# Nanobody mutations against phosphocarrier protein HPr

The target is phosphocarrier protein HPr from Eubacteriales: MVKQEIVVNNQSGLHARPANEFVKMAAHYPCKVTLAKGSKNYNGKSIVSVLSACVKCGSSIEIVCDGEQEEEALRDLVQAVKSGLGE

The starting nanobody binder, numbered sequentially along its chain: QVQLQESGGGLVQAGGSLRLSCAASGNISDDYAMGWYRQAPGKEREFVAGIPKSGTYYADSVKGRFTISRDNAKNTVYLQMNSLKPEDTAVYYCAAEDADSWEWYWGQGTQVTVSS

Co-folded model of the target and the binder:
Amino acid sequence: MVKQEIVVNNQSGLHARPANEFVKMAAHYPCKVTLAKGSKNYNGKSIVSVLSACVKCGSSIEIVCDGEQEEEALRDLVQAVKSGLGE
Amino acid sequence: QVQLQESGGGLVQAGGSLRLSCAASGNISDDYAMGWYRQAPGKEREFVAGIPKSGTYYADSVKGRFTISRDNAKNTVYLQMNSLKPEDTAVYYCAAEDADSWEWYWGQGTQVTVSS
Repeated sequence: MVKQEIVVNNQSGLHARPANEFVKMAAHYPCKVTLAKGSKNYNGKSIVSVLSACVKCGSSIEIVCDGEQEEEALRDLVQAVKSGLGE
Repeated sequence: QVQLQESGGGLVQAGGSLRLSCAASGNISDDYAMGWYRQAPGKEREFVAGIPKSGTYYADSVKGRFTISRDNAKNTVYLQMNSLKPEDTAVYYCAAEDADSWEWYWGQGTQVTVSS
């Protein structure tokens, strides 16, 4: 299990198209992907779950990857968020 | 374990409306995040609308035209599709995600065809 805390800086946060890009990338990996915000955990491979987390620009989240290819998944997801998820 | 069956698909003219239904076996109340997804030929399956425990969520391409709702007494989720466009043509799938285990259950799909 690997994890990293990150601030989401793109204007839309994890809504609409950025949320879809995150979920598509997470689904590429076999490991479990958890988005942690506040005291709640959200399924990072579920667009409905990610949208319900209400992650806005400036929000702090933790990405948790657990399983096969966990290190690759975390690296790619963190880089995608840092790059603004296409925004 | 949940089994899902979609109905209500069909052929409709652009500008028309359809109501899709997703009947579930077993109790799908607050334990499941329900949603509709669609897949057009040659395209990836995409999110349309979701109704988790709290709130409703829509893809940008359908917001304002589609409405998701749930009737827990009937174990049924609905998708009201208004102002249909040819680009809405797809197989529509109902899905349920167990909020605790994150297991997914999918229906067989129902074809929606929107003619110009």

All structures and binding outcomes here are computed predictions, and none has been measured.

## Thr33, Ile52, Ile57 and Met102

The first mutant gives the binder threonine in place of Ala33, isoleucine in place of both Pro52 and Tyr57, and methionine in place of Trp102. On the target, Ala33 grazes Val48, Pro52 rests against it, Tyr57 covers Leu51 and Ser52, and Trp102 lies across Lys32, Thr34, Tyr42 and Asn43.

Modeling suggests much looser binding than for the starting design, which remains the reference. No reliable pose emerges. Losing two aromatic side chains may be responsible, but the mutations cannot be separated.

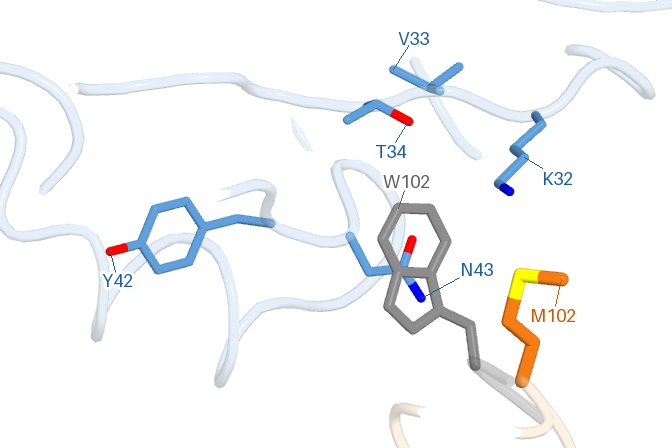
Methionine in place of Trp102, overlaid on the earlier pose, with the old side chain gray, the new one orange and target Lys32, Thr34, Tyr42 and Asn43 blue. Dashes in these pictures mark polar contacts in a single prediction; some don't hold up in repeat predictions, and the text doesn't count them.

## Thr33

Threonine in place of Ala33 is tried alone, in CDR1, where alanine only brushes target Val48.

The prediction is better binding, and this mutant becomes the reference. Threonine sits firmly against Val48, so its extra bulk probably fills a small gap beside the target helix.

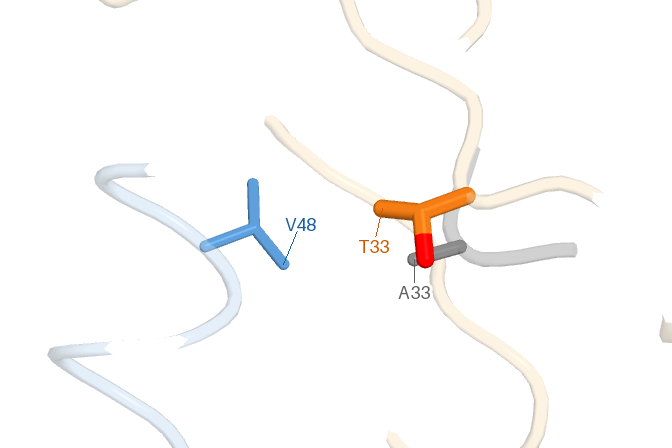
Threonine in place of Ala33, beside target Val48.

## Leu52

The binder takes leucine in place of Pro52, a CDR2 residue resting on target Val48.

This is predicted to be a far poorer binder than the reference, and it has no dependable pose. A branched hydrophobic side chain may fit badly here, despite the neighboring valine.

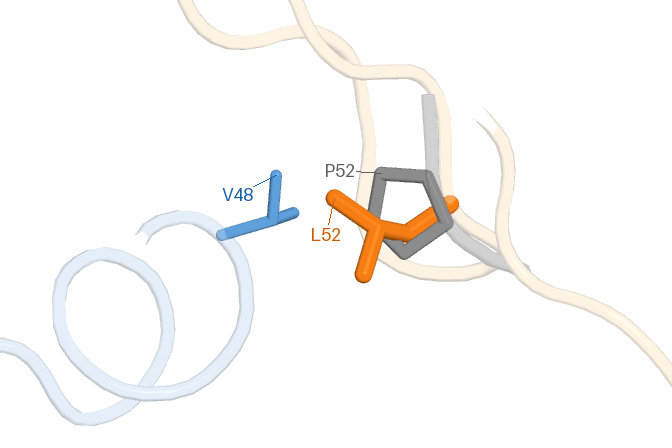
Leucine in place of Pro52, overlaid on the earlier pose near target Val48.

## Trp50, Val57 and Tyr102

This mutant has tryptophan in place of Gly50, valine in place of Tyr57 and tyrosine in place of Trp102. The glycine skims target Val48, while the original aromatics cover the target's helix and strands, respectively.

It is expected to bind much less strongly, and no pose is convincing. Keeping an aromatic ring at 102 is not enough in this combination.

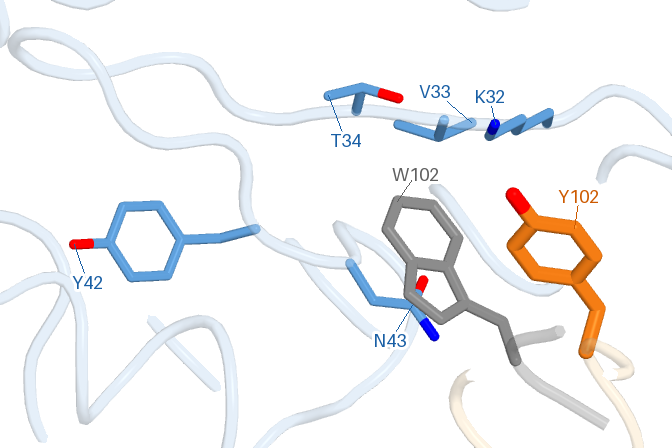
Tyrosine in place of Trp102, overlaid on the earlier pose by target Lys32, Thr34, Tyr42 and Asn43.

## Ile50, Arg52, Ala57 and Pro97

The binder receives isoleucine in place of Gly50, arginine in place of Pro52, alanine in place of Tyr57 and proline in place of Glu97. The first three face the target's Val48–Ser52 stretch, and Glu97 in CDR3 hydrogen-bonds to target Asn43 and Ser46.

Predicted binding is severely impaired, with no settled pose. Proline cannot reproduce the glutamate's hydrogen bonds, though any of these mutations could contribute.

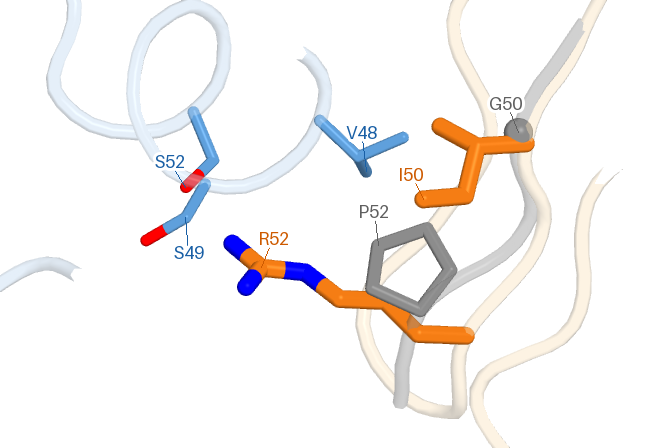
Arginine in place of Pro52 and isoleucine in place of Gly50, overlaid on the earlier pose near target Val48, Ser49 and Ser52.

## Trp50, Thr97, Met102 and Gln104

Tryptophan in place of Gly50, beside target Val48, accompanies threonine in place of Glu97, methionine in place of Trp102 and glutamine in place of Trp104. These CDR3 residues contact the target's strands and Ser46, which Trp104 leans on.

The model suggests greatly loosened binding and cannot place the binder reliably. Crowding at 50 and lost CDR3 contacts are both plausible causes.

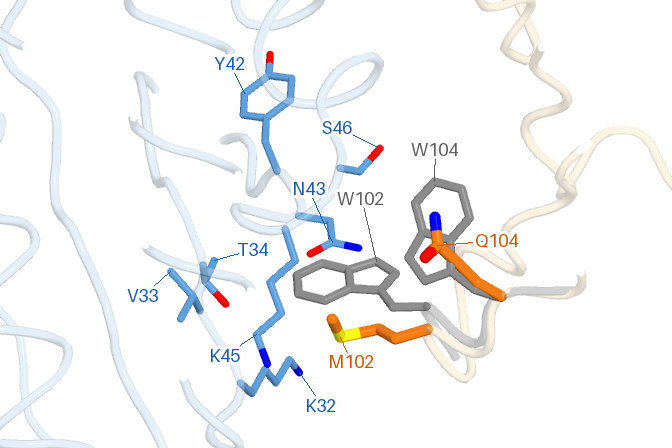
Methionine in place of Trp102 and glutamine in place of Trp104, overlaid on the earlier pose near target Tyr42, Asn43 and Ser46.

## Arg52, Lys55, Thr101 and Thr104

The binder gets arginine in place of Pro52, lysine in place of Gly55, and threonine in place of both Ser101 and Trp104. Pro52 touches target Val48 and Trp104 target Ser46; the others have no lasting contact.

Predicted binding is better, so all four mutations enter the reference. Arg52 grazes target Ser52, the other new residues make no stable contact, and binder Tyr57 now also reaches Val48. That added packing may help, but no single mutation can be credited. Trp104 appears dispensable here.

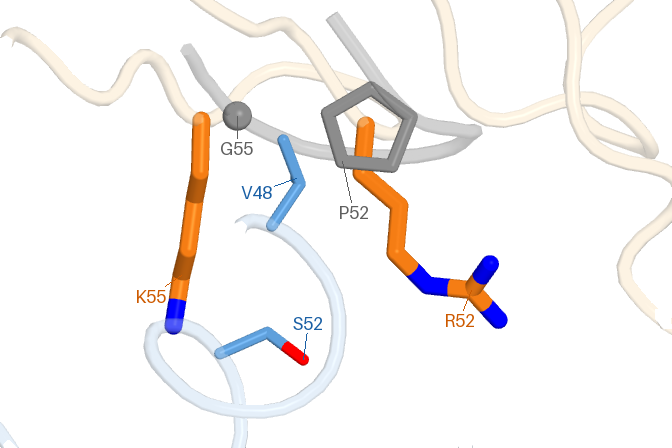
Arginine in place of Pro52 and lysine in place of Gly55, near target Val48 and Ser52.

## Asn33

The binder has asparagine in place of Thr33, which sits against target Val48.

Its computed binding is on par with the reference, and threonine stays. Asparagine keeps the contact, suggesting that modest bulk matters more than exact shape.

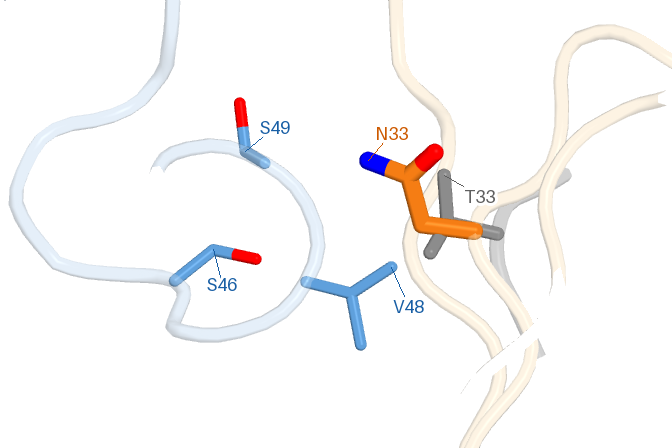
Asparagine in place of Thr33, near target Ser46, Val48 and Ser49.

## Ala50, Gln97 and Ile102

This mutant carries alanine in place of Gly50, glutamine in place of Glu97 and isoleucine in place of Trp102. The originals respectively skim target Val48, hydrogen-bond to target Asn43 and Ser46, and cover the strands.

It is predicted to bind far less strongly and yields no trustworthy pose. The first two mutations are chemically mild, which points toward the lost tryptophan without proving its role.

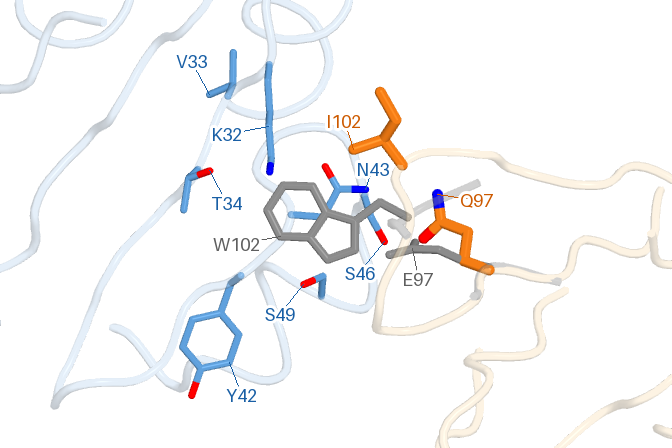
Isoleucine in place of Trp102 and glutamine in place of Glu97, overlaid on the earlier pose by target Tyr42, Asn43 and Ser46.

## Ala33, Gly53 and Val57

The binder takes alanine in place of Thr33, glycine in place of Lys53 and valine in place of Tyr57. Thr33 touches target Val48, Lys53 has no persistent contact, and Tyr57 spans target Val48, Leu51 and Ser52.

The modeled complex shows heavily impaired binding. Ala33 and Val57 still meet Val48, and Val57 keeps Leu51 but loses Ser52, whose backbone now hydrogen-bonds to binder Lys55. Binder Glu44 loses its salt bridge to target Lys24, and Glu97 its bond to target Ser46. The smaller side chains may let the binder shift, disturbing distant contacts.

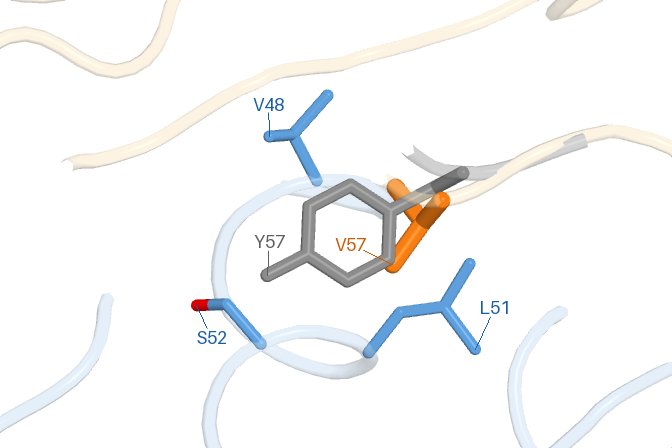
Valine in place of Tyr57, beside target Val48, Leu51 and Ser52.

## Val51, Lys52 and Val100

Here the binder has valine in place of Ile51, lysine in place of Arg52 and valine in place of Asp100. Only the arginine touches the target consistently, brushing Ser52.

Modeling suggests tighter binding, and this becomes the reference. Lys52 lies against target Ser52 and hydrogen-bonds to it, while neither valine makes steady contact. Lysine's amine suits a serine partner and may explain the gain, although it is not tested alone.

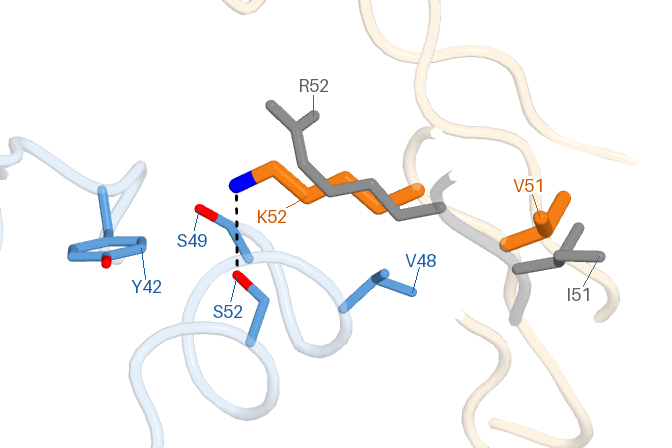
Lysine in place of Arg52 and valine in place of Ile51, near target Val48, Ser49 and Ser52.

## Gly57

Glycine in place of Tyr57 removes the binder ring covering target Val48, Leu51 and Ser52.

Predicted binding is far worse, and no credible pose remains. The ring probably anchors CDR2 on this largely hydrophobic helix face, and glycine may also make the backbone more flexible.

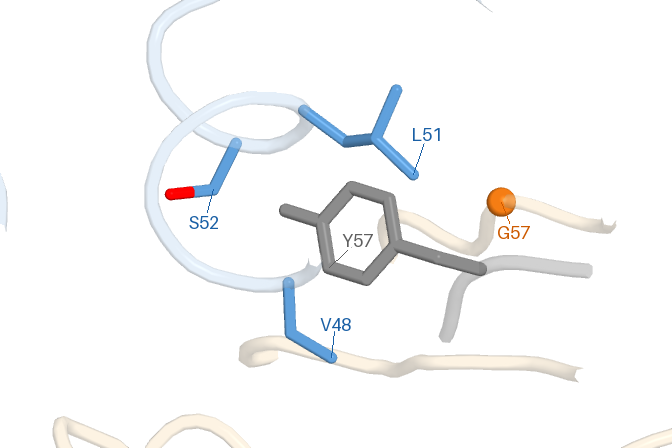
Glycine in place of Tyr57, overlaid on the earlier pose by target Val48, Leu51 and Ser52.

## Glu57, Tyr97 and Leu102

The mutations are glutamate in place of Tyr57, tyrosine in place of Glu97 and leucine in place of Trp102. These binder residues engage the target's helix, Asn43 and Ser46, and strands, respectively.

This is expected to be a much poorer binder, with an unresolved pose. A charge beside target Val48 and Leu51 could be costly, but both CDR3 contact points change too.

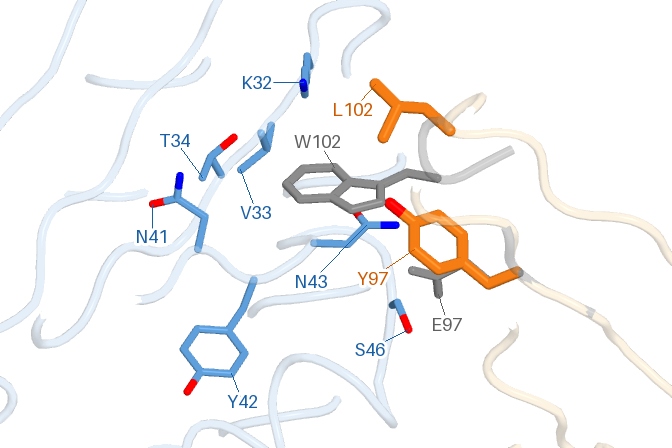
Leucine in place of Trp102 and tyrosine in place of Glu97, overlaid on the earlier pose near target Tyr42, Asn43 and Ser46.

## Val57

Valine in place of Tyr57, the binder's cover for target Val48, Leu51 and Ser52, now appears alone.

The mutant is predicted to bind less strongly. Valine reaches the same residues and binder Lys55 gains contact with target Ser52, but Lys52 loses its hydrogen bond. A small hydrophobic side chain seems to replace the ring only partly.

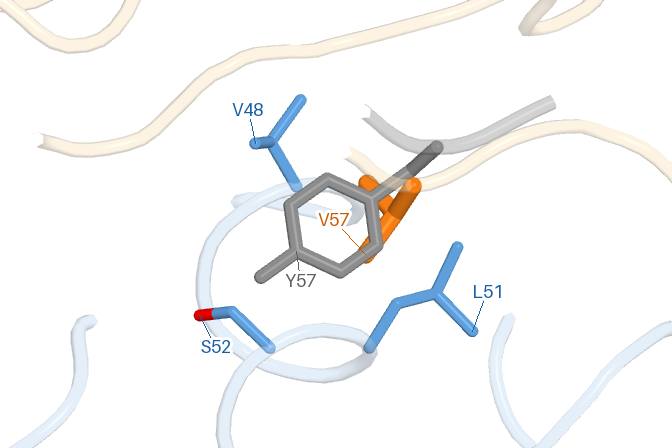
Valine in place of Tyr57, against target Val48, Leu51 and Ser52.

## Val33, Leu57 and Phe97

The binder receives valine in place of Thr33, leucine in place of Tyr57 and phenylalanine in place of Glu97. The first two contact the target helix around Val48; Glu97 bonds to target Asn43 and Ser46.

Predicted binding is sharply impaired. The pose changes, with Val33 on target Val48 and Leu51, Leu57 on Val48 and Ser49, and Phe97 on Leu51. Added hydrophobic contact apparently cannot replace the original arrangement and its hydrogen bonds.

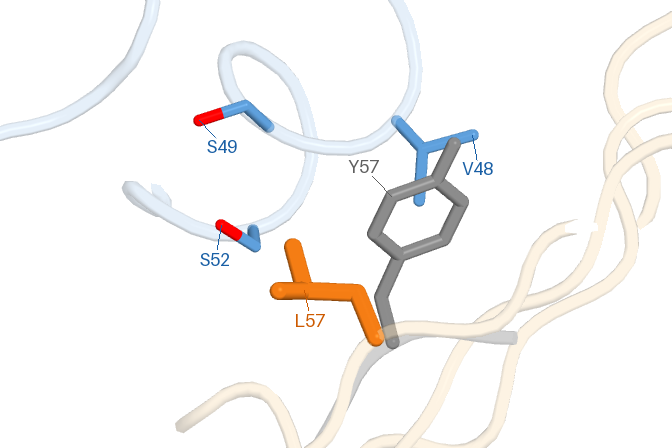
Leucine in place of Tyr57, with the old binder overlaid on the new pose near target Val48, Ser49 and Ser52.

## Ile51

Isoleucine in place of Val51 restores the binder's original residue at a position without lasting target contact.

The model suggests essentially unchanged binding, and valine stays. The earlier gain therefore probably comes from Lys52, Val100 or both.

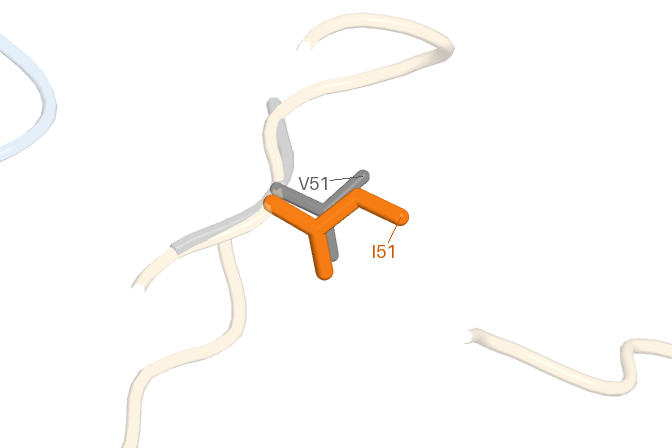
Isoleucine in place of Val51, with no target residue close enough to draw.

## Trp50

The binder takes tryptophan in place of Gly50, which just skims target Val48.

Predicted binding is far worse, with no reliable pose. There is probably no room for the indole, which may also help explain the earlier mutants containing it.

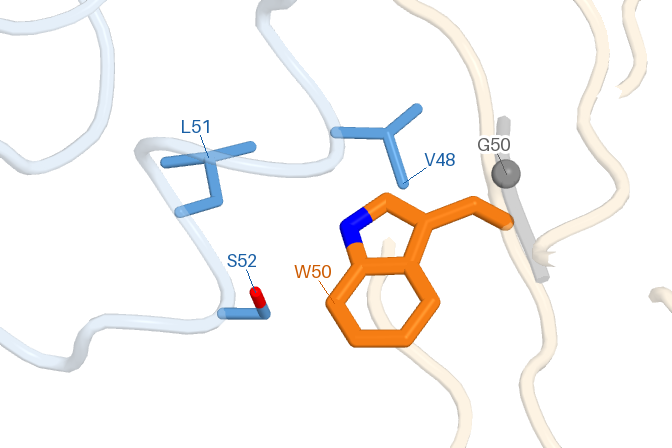
Tryptophan in place of Gly50, overlaid on the earlier pose near target Val48, Leu51 and Ser52.

## The resulting design

The best design carries Thr33, Val51, Lys52, Lys55, Val100, Thr101 and Thr104. It is predicted to bind far better than the start, with a confidently modeled interface.

Its sequence: QVQLQESGGGLVQAGGSLRLSCAASGNISDDYTMGWYRQAPGKEREFVAGVKKSKTYYADSVKGRFTISRDNAKNTVYLQMNSLKPEDTAVYYCAAEDAVTWETYWGQGTQVTVSS

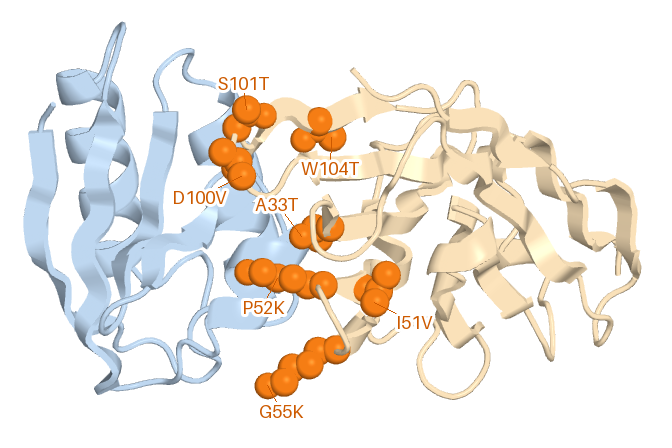
The final complex, with the target pale blue, the binder pale orange and side chains differing from the start as orange spheres.

## What HPr wants from a binder

The predictions favor covering the target's Ile47, Val48, Leu51 and Ser52 with aromatic side chains: binder Tyr57 and the unmutated framework residues Tyr37 and Phe47. They favor a modest side chain, threonine or asparagine, at binder position 33, and lysine at 52 as a hydrogen-bond partner for target Ser52.

Binder Glu44 pairs with target Lys24, Glu97 bonds to target Asn43 and Ser46, and Trp102 covers the strands. Keeping these is the safer choice, although Glu44 is never mutated and the other two change only in combinations. Binder positions 51 and 104 appear more tolerant.

The predictions argue against shrinking Tyr57, putting leucine at 52, adding bulk at Gly50, or replacing several of the main contact residues at once.